# Interface mutations in an antibody Fv against a DUF4160 protein

Target, a DUF4160 domain-containing protein from Bacteroidota: MPTLFILFGFKFMFYSNDHTPIHIHAVRGGVSAKFNVLPDVVLVENNGMKPAELKLVESIVEENKDIIIERWNTFFNGNK

Starting Fv: VH: QITLKESGPTLVKPTQTLTLTCTVSGFSLTDAEVHWIRQPPGKALEWLGVIYVLGDTNYNAAFMSRLTITKDNSKNQVVLTMNNMDPVDTATYYCARDSDDYVALGYWGQGTLVTVSS VL: DIQMTQSPSSLSASVGDRVTITCKASQDIYEQLAWYQQKPGKAPKLLIYDASKRHTGVPDRFSGSGYGTDFTFTISSLQPEDIATYFCQQFLGTSWTFGQGTKLEIK

In silico complex, binder last:
Amino acid sequence: MPTLFILFGFKFMFYSNDHTPIHIHAVRGGVSAKFNVLPDVVLVENNGMKPAELKLVESIVEENKDIIIERWNTFFNGNK
Amino acid sequence: QITLKESGPTLVKPTQTLTLTCTVSGFSLTDAEVHWIRQPPGKALEWLGVIYVLGDTNYNAAFMSRLTITKDNSKNQVVLTMNNMDPVDTATYYCARDSDDYVALGYWGQGTLVTVSS
Amino acid sequence: DIQMTQSPSSLSASVGDRVTITCKASQDIYEQLAWYQQKPGKAPKLLIYDASKRHTGVPDRFSGSGYGTDFTFTISSLQPEDIATYFCQQFLGTSWTFGQGTKLEIK
């Protein structure tokens, strides 16, 4: 389960699950959240993040949308 | 058991390029990121950069113009390249691994001293 | 860049003493701070992550606290083997800066 990058102490990761829509996990300490990336950045799971943390994490996903999509395609399509 | 070990030259002349290799065992480079850190004698630790599992890198801005980190997953090797070495770059160089569950450098190599001198 | 200011730069204490070391961040880093022990000639060893959580196998006498900008590392009862330099490191910024270190000696 690769870490794409770490920003503001959050690990932004793909899990081994390759199901669409394209999604990313943000994990810090005991909290995590999952965002779908396409067609839009949407929170789909929250495990303990506070509203301010979710807003920060969502903005990071929005700002890095293109690289996340590129790495998803390389990781899941390149391994098949 | 997770281990990291730095190898390369111990003496480099000013203006030359330093190449250091971190050889890892007990884990796959497809599963964890690897960092490079240095410590000038008697001084603070300086974080140099990281290579992530999928090959993206992030560098300390003070070094990014002359620093490159690459890896070869099949050889279990992470390579630091630093151009235009200067005597102020004399330091012990470490590679280290981050944890899966939290952000901290939980596994360190023993370090290798690189002296930059005429 | 986020600067980490560590205090004191050096410290002498007796076996059994309570030792306190501080780090101050130049901006809010929440709990994104670790503490390391480095013995002479050795690599750093992780003691504390997320400001307050002990890494596996770290003795109970080592503890950390803090949130935001002010962080404290404590050794509740100093042992002879605790002679080392202690560093903090922050993980919020794009560069993961260390404090300058605190050299701990036994009287």
């Amino acid at each position: 389960m690769p870490t794409l990058f770490i920003l503001f102490g959050f690990k932004f990761m793909f899990y081994s699950n390759d199901h669409t829509p394209i999604h990313i996990h943000a994990v810090r300490g005991g909290v995590s959240a999952k965002f779908n990336v396409l067609p839009d950045v949407v929170l789909v799971e929250n495990n303990g993040m506070k509203p301010a943390e979710l807003k920060l994490v969502e903005s990071i996903v929005e700002e890095n949308k293109d690289i996340i999509i590129e790495r998803w395609n390389t990781f899941f399509n390149g391994n098949k | 058991q997770i281990t990291l070990k730095e190898s390369g030259p111990t003496l480099v002349k000013p203006t030359q390029t330093l190449t250091l290799t971190c050889t890892v065992s007990g884990f796959s480079l497809t599963d964890a990121e690897v960092h490079w850190i240095r410590q000038p004698p008697g001084k603070a630790l300086e974080w140099l950069g990281v290579i992530y599992v999928l090959g993206d890198t992030n560098y300390n801005a003070a070094f990014m113009s002359r620093l490159t980190i690459t890896k070869d997953n099949s050889k279990n090797q992470v390579v630091l390249t630093m151009n235009n070495m200067d005597p102020v770059d004399t330091a012990t160089y470490y590679c280290a691994r981050d944890s899966d569950d939290y952000v901290a450098l939980g596994y360190w190599g023993q370090g290798t001293l690189v002296t930059v001198s005429s | 860049d986020i600067q980490m200011t560590q205090s004191p730069s050096s410290l002498s204490a007796s076996v059994g003493d309570r030792v306190t070391i501080t780090c101050k961040a130049s901006q809010d880093i929440y709990e994104q701070l670790a503490w390391y022990q480095q013995k002479p000639g050795k690599a750093p060893k992780l003691l504390i992550y997320d400001a307050s959580k002990r890494h596996t196998g770290v003795p109970d006498r080592f503890s950390g606290s803090g949130y935001g900008t002010d962080f404290t590392f404590t050794i509740s009862s100093l042992q002879p083997e605790d002679i080392a330099t202690y560093f903090c490191q922050q993980f919020l910024g794009t560069s993961w800066t260390f404090g300058q270190g605190t050299k701990l000696e036994i009287k």

The target site comprises strand residues L4, F5, I6, K11, V27 and R28, loop residues M1, P2, T3, F8, G9, F14 and G29, and helical residues R71 and F75. Binder residues carry the prefix H: (heavy) or L: (light), target residues carry none, and numbering is sequential along each chain.

All structures and effects on binding are computed estimates, not measurements. Each candidate is made from and compared with the working design, the best one up to that point. Initially this is the starting Fv, which cannot be placed reliably on the target.

## The N-terminal segment and the basic side chains

Predicted binding with H:V53G + L:Y30D improves greatly. The Fv now adopts a defined pose, with a hydrogen bond between the backbones of H:G53 and T3 and a salt bridge from L:D30 to R28. Glycine plausibly lets CDR-H2 approach the target backbone, while aspartate gives CDR-L1 a complementary charge. Their contributions cannot be separated, and both enter the working design.

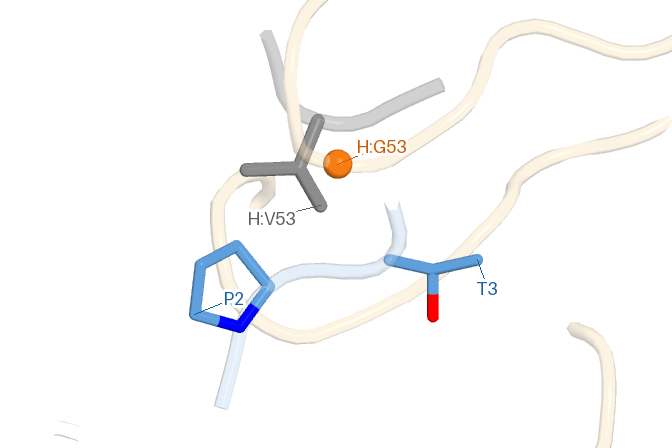
H:V53G beside P2 and T3, with the old side chain in gray, the new residue in orange and target residues in blue. Each close-up shows one of several predicted models, with close polar atoms joined by dashes; the text counts only contacts that most of the models share.

H:D98F + H:Y102P pushes predicted binding downward, and neither mutation is kept. In CDR-H3, H:98 exchanges its salt bridge to K11 for nonpolar contact with I6, while H:102 only grazes K11 as either residue. H:L54 gains contact with R71, but H:E33 loses its hydrogen bond to T3 and its packing against T3 and I6. The added packing apparently does not repay these losses.

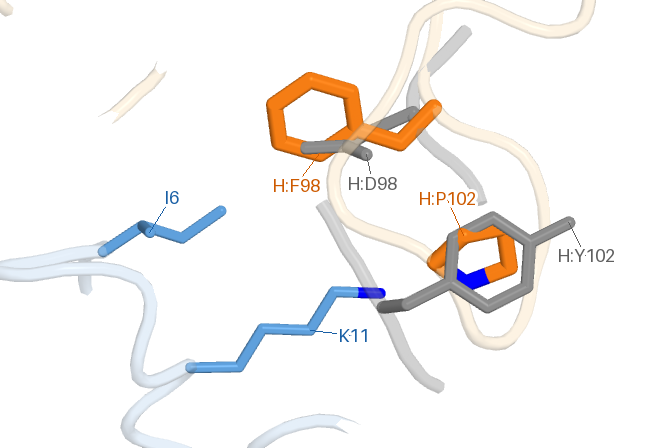
H:D98F + H:Y102P with target residues I6 and K11.

In terms of modelled binding, H:D56S + L:Q32Y is a large step backward from the working design. Serine in CDR-H2 replaces a salt bridge to R71 with a hydrogen bond to the L4 backbone. Tyrosine in CDR-L1 retains the contacts with G9 and R28, packs against F8 and bonds to its backbone. New hydrogen bonds also join H:L54 to R71 and H:D101 to G29, but the bridge from L:D30 to R28 disappears. The lost charge pairs may matter more than the added contacts.

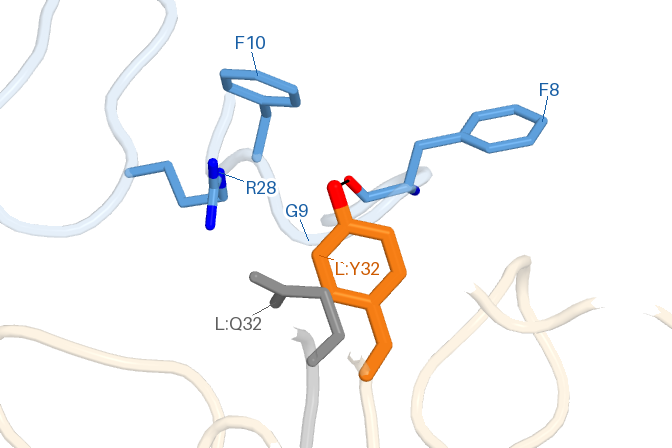
L:Q32Y among F8, G9, F10 and R28.

Binding with H:D31L + H:D101P is predicted to worsen sharply. H:D31 in CDR-H1 hydrogen-bonds to the M1 backbone, whereas leucine merely brushes M1 and P2. H:101 stays marginal, moving from V27 and G29 toward K11. Although H:L54 gains contact with R71, both it and H:G53 lose their backbone bonds to T3, and H:E33 stops packing there. A loosened hold on the target's N-terminus is a likely cause.

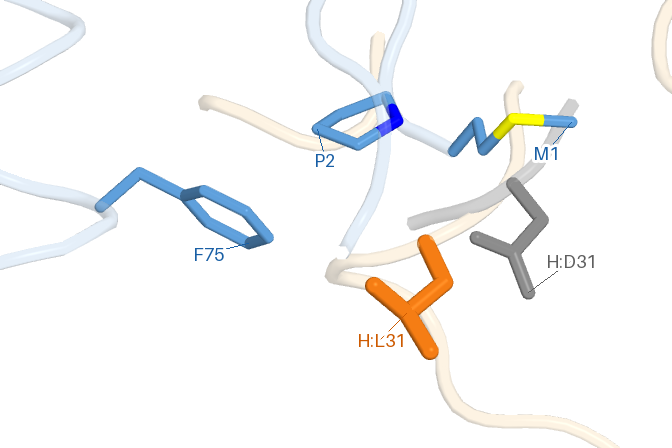
H:D31L with M1, P2 and F75.

## The hydrophobic patch, F8 and K11

H:L54F + L:D30E pushes expected binding far downward. H:L54 in CDR-H2 lies against P2, T3, L4, F14 and F75. Phenylalanine reaches R71 but gives up both the packing and the backbone bond with T3, which also loses contact with H:Y52. Since L:E30 preserves the salt bridge to R28, the bulky ring is the likelier problem, though it is not tested alone.

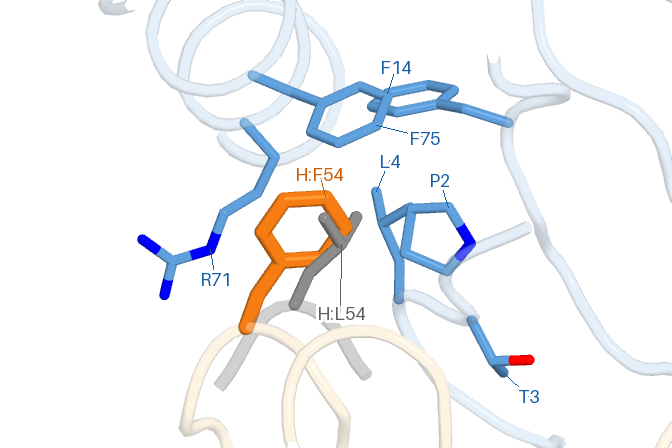
H:L54F surrounded by P2, T3, L4, F14, R71 and F75.

In terms of predicted binding, H:L54I + L:L92V is an improvement over the working design. Isoleucine keeps all of leucine's partners, including the backbone bond with T3, and adds R71. In CDR-L3, L:92 rests against F8 before and after. Branching nearer the backbone may suit the patch around H:54, although the valine could also contribute. Both mutations are carried forward.

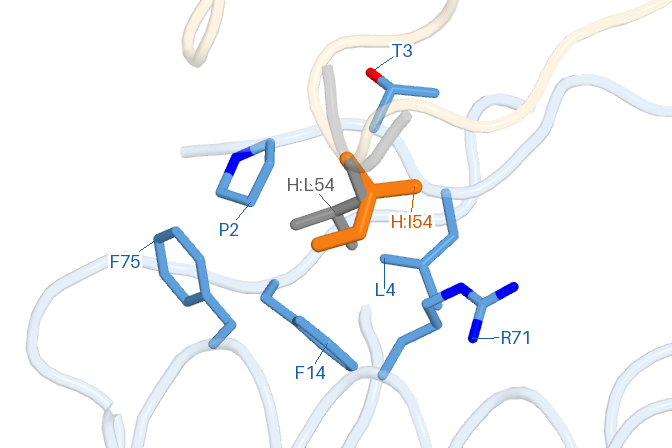
H:L54I surrounded by P2, T3, L4, F14, R71 and F75.

Computed binding with H:D98Q + L:D50S worsens, so the working design stands. Neutral glutamine cannot form the salt bridge to K11 and only skims that residue and I6. In CDR-L2, serine loses a faint contact with G29, while elsewhere H:V103 gains one with G9. The missing charge beside K11 is the simplest explanation.

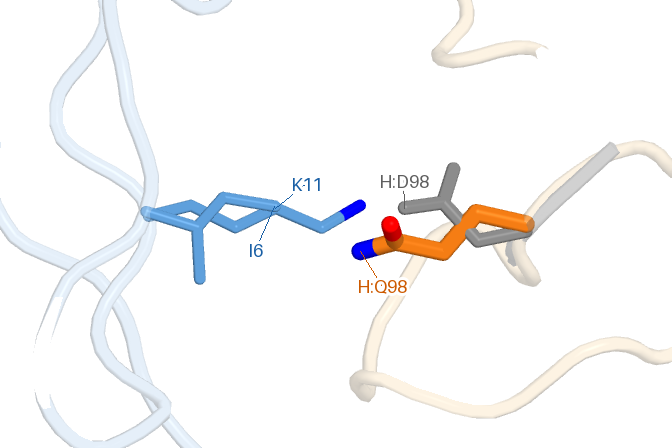
H:D98Q next to I6 and K11.

H:S99N + L:V92F pushes predicted binding upward, and both mutations join the working design. H:99 in CDR-H3 hydrogen-bonds to K11 through its backbone as either residue, and L:92 remains against F8. An aromatic ring is a reasonable neighbor for F8, but the unchanged contacts do not explain the gain.

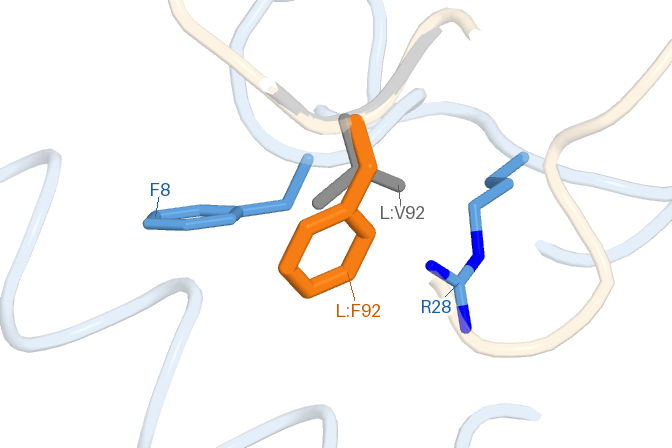
L:V92F with F8 and R28.

## CDR-H1 against T3, I6 and K11

For modelled binding, H:E33L + H:Y102N is a major step backward. In the working design, H:E33 packs against T3 and I6, hydrogen-bonds to T3 and forms a salt bridge with K11, whereas H:Y102 hardly reaches K11. The candidate has no reliable pose. Leucine can make neither of glutamate's polar interactions, which probably matters more than the peripheral change.

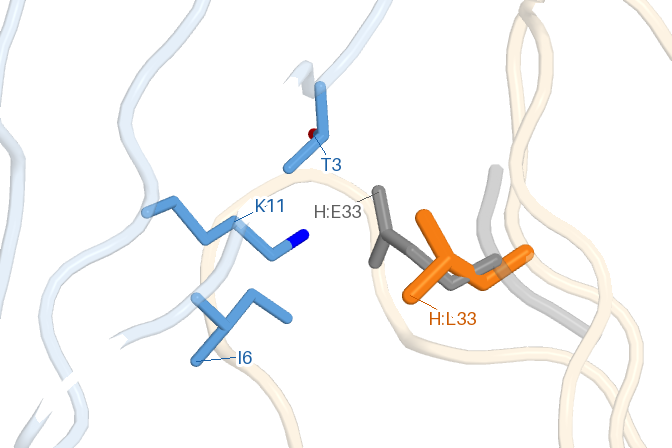
H:E33L with T3, I6 and K11.

Binding with H:E33F + L:Q32Y is expected to worsen greatly. Again the Fv cannot be placed with confidence, so no new contacts can be assigned. Phenylalanine removes the charge facing K11 and adds bulk near T3 and I6, while tyrosine replaces the glutamine lying against G9 and R28. L:Q32Y also occurs in an earlier unfavorable pair, so either mutation may contribute.

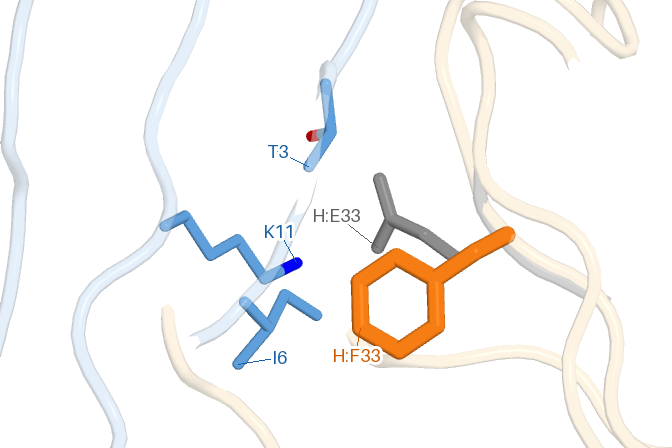
H:E33F with T3, I6 and K11, the candidate superimposed on the working design's pose.

H:E33D + H:D98I drives predicted binding steeply downward. Both original residues form salt bridges with K11, and no dependable pose remains without them. Aspartate keeps its charge but is one methylene shorter, perhaps too short to serve both T3 and K11. Because isoleucine removes the other carboxylate at the same time, the effect of length remains uncertain.

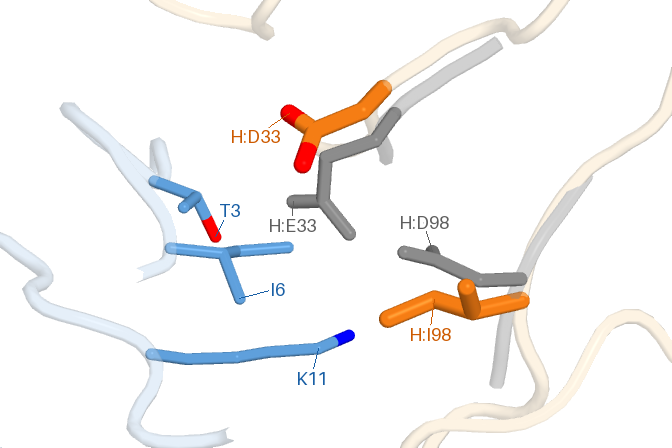
H:E33D + H:D98I with T3, I6 and K11, the candidate superimposed on the working design's pose.

## CDR-H2 and the surrounding loops

In terms of computed binding, H:G53W + L:K53F falls far behind the working design. Tryptophan contacts P2, T3, R71 and F75 and still hydrogen-bonds to the T3 backbone. However, H:T30 leaves P2 and F75, and H:D31 loses its bond to M1, suggesting that the indole displaces CDR-H1. In CDR-L2, L:53 gives up only a glancing contact with G29.

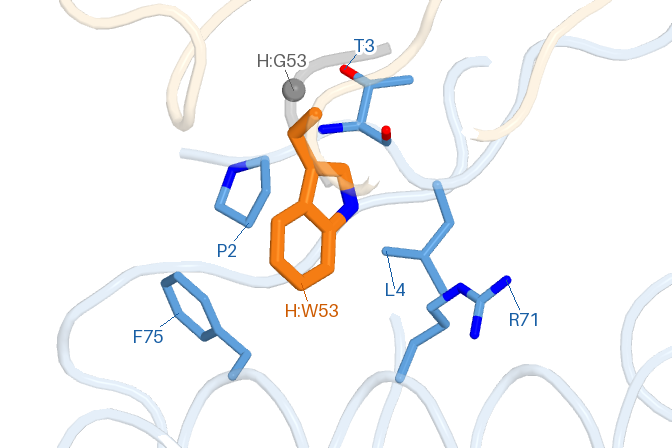
H:G53W among P2, T3, L4, R71 and F75.

Predicted binding with H:Y52N + H:I54Y worsens severely. H:Y52 lies along T3, L4, F5 and I6 and hydrogen-bonds to the I6 backbone, whereas asparagine offers only a bond to the L4 backbone. H:Y54 meets L4, F5, I67 and R71, abandoning P2, T3, F14 and F75. H:T30 loses its packing, and H:D31 trades its M1 bond for contact with P2. The pair appears to spoil the fit of both loops.

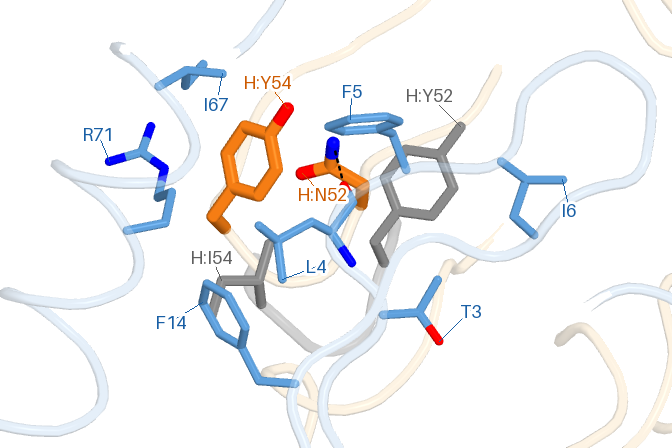
H:Y52N + H:I54Y with T3, L4, F5, I6, F14, I67 and R71.

H:T30Y + H:G53N sends modelled binding far downward. The working design has H:T30 against P2 and F75 and the H:G53 backbone bonded to T3, but the candidate yields no trustworthy pose. Both mutations add bulk near the target's N-terminus. Crowding at H:53 would fit the results with valine and tryptophan, although the tyrosine may also interfere.

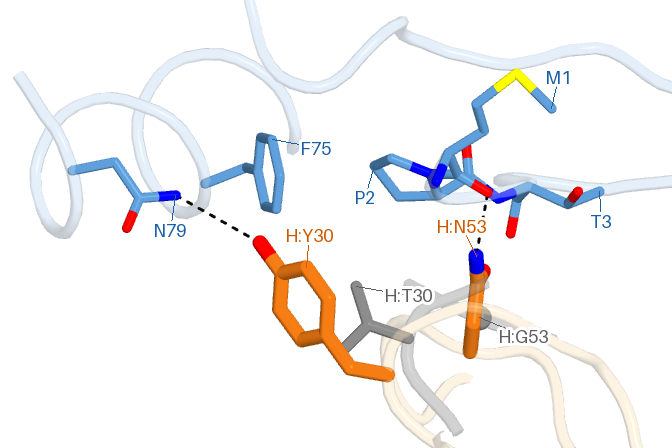
H:T30Y + H:G53N with M1, P2, T3, F75 and N79.

In terms of expected binding, H:I54L + H:D98S is a step backward. Leucine keeps the backbone bond with T3 but no longer packs against T3 or R71. Serine reduces the K11 salt bridge to a faint contact, and H:Y52 loses its bond to I6. Both looser packing and the lost charge may count, consistent with earlier candidates at these positions.

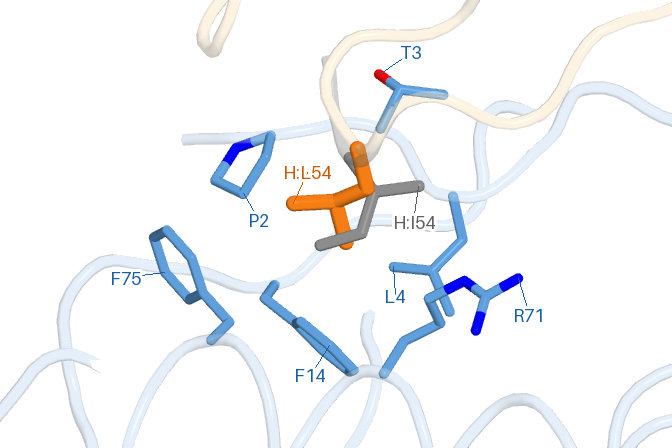
H:I54L with P2, T3, L4, F14, R71 and F75.

Binding with H:E33F + H:I54L is predicted to worsen greatly. The contacts of H:E33 with T3, I6 and K11, and of H:I54 with the hydrophobic patch, give way to an uncertain placement. Leucine at H:54 supports a defined pose in several other candidates, whereas no candidate lacking H:E33 has one. Loss of the glutamate is therefore the more probable cause.

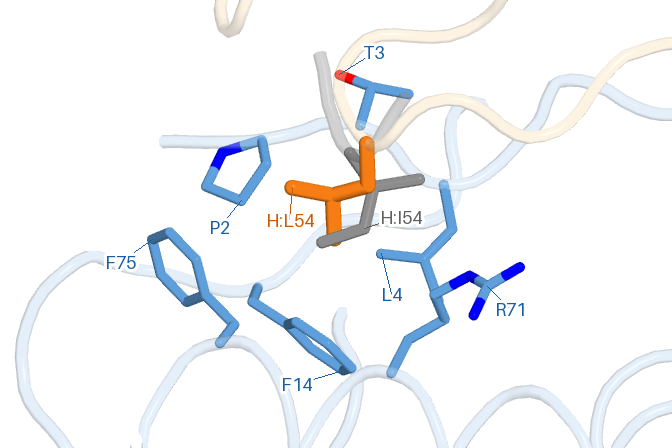
The H:I54L mutation of this pair, beside P2, T3, L4, F14, R71 and F75.

## CDR-L3 and the surface around I6 and F8

H:Y52P + L:W96S pushes computed binding sharply downward. Proline retains contact with T3 and L4 but loses F5 and I6, including the hydrogen bond. L:W96 also rests on I6, whereas serine makes no lasting contact with the target. In addition, H:T30 parts from P2, and H:I54 stops packing against T3 and R71. Removing both rings probably uncovers I6, and proline may distort CDR-H2.

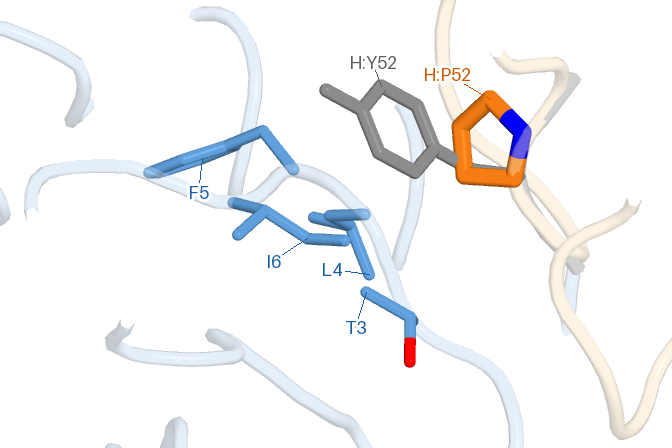
H:Y52P alongside T3, L4, F5 and I6.

For predicted binding, H:D100K + L:F92H is a large step backward from the working design. The Fv adopts a different pose. H:100 loses its backbone hydrogen bond to K11 and only grazes T3, I6 and K11, while L:92 leaves F8 to hydrogen-bond with S32, E45 and N47. Repulsion between the new lysine and K11, or the loss of a nonpolar partner for F8, could underlie the shift.

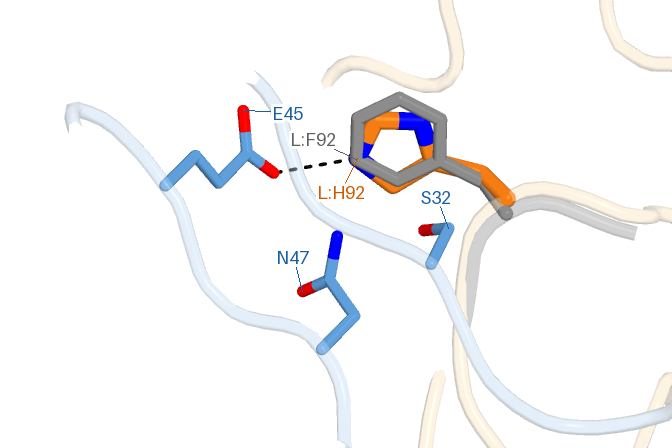
L:F92H with S32, E45 and N47, the working design superimposed on the candidate's pose.

## The interface as a whole

The best design overall carries H:V53G + H:L54I + H:S99N + L:Y30D + L:L92F. Its interface is modelled with confidence, and its predicted binding is far better than that of the starting Fv.

Its sequence: VH: QITLKESGPTLVKPTQTLTLTCTVSGFSLTDAEVHWIRQPPGKALEWLGVIYGIGDTNYNAAFMSRLTITKDNSKNQVVLTMNNMDPVDTATYYCARDNDDYVALGYWGQGTLVTVSS VL: DIQMTQSPSSLSASVGDRVTITCKASQDIDEQLAWYQQKPGKAPKLLIYDASKRHTGVPDRFSGSGYGTDFTFTISSLQPEDIATYFCQQFFGTSWTFGQGTKLEIK

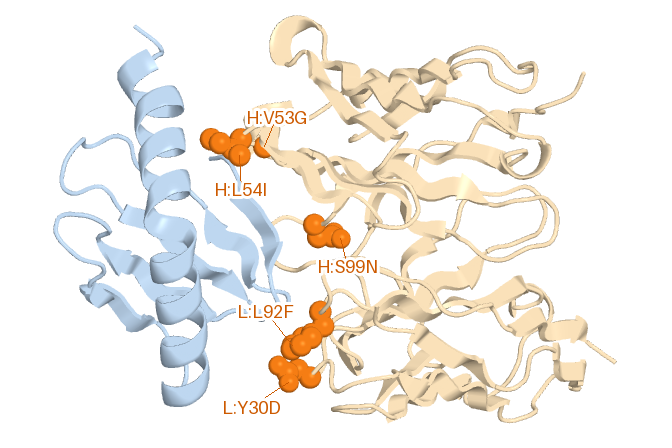
The whole complex, with the target in pale blue, the binder in pale orange and side chains that differ from the start as orange spheres.

The predictions favor a binder that follows the target's N-terminal segment closely, although paired mutations make each single-position preference an inference. CDR-H2 does best with tyrosine at H:52 along T3 to I6, glycine at H:53 against the T3 backbone, and an aliphatic residue, preferably isoleucine, at H:54 among P2, L4, F14 and F75. H:T30 and H:D31 hold the start of the target chain, and aromatic residues at L:92 and L:96 cover F8 and I6.

Around this core, the predictions favor carboxylates facing the basic residues: H:E33 and H:D98 at K11, H:D56 at R71, and L:D30 with L:E31 at R28. Backbone hydrogen bonds from H:N99 and H:D100 to K11, and from L:F91 to G9, add to the fit, as does H:V103 against I6 and K11.

The changes to avoid, on these predictions, are replacing glutamate at H:33, neutralizing H:98, reversing the charge at H:100, adding a side chain at H:53 and placing an aromatic ring at H:54. Extra contacts are not expected to help when they cost a salt bridge or the backbone pairing with T3.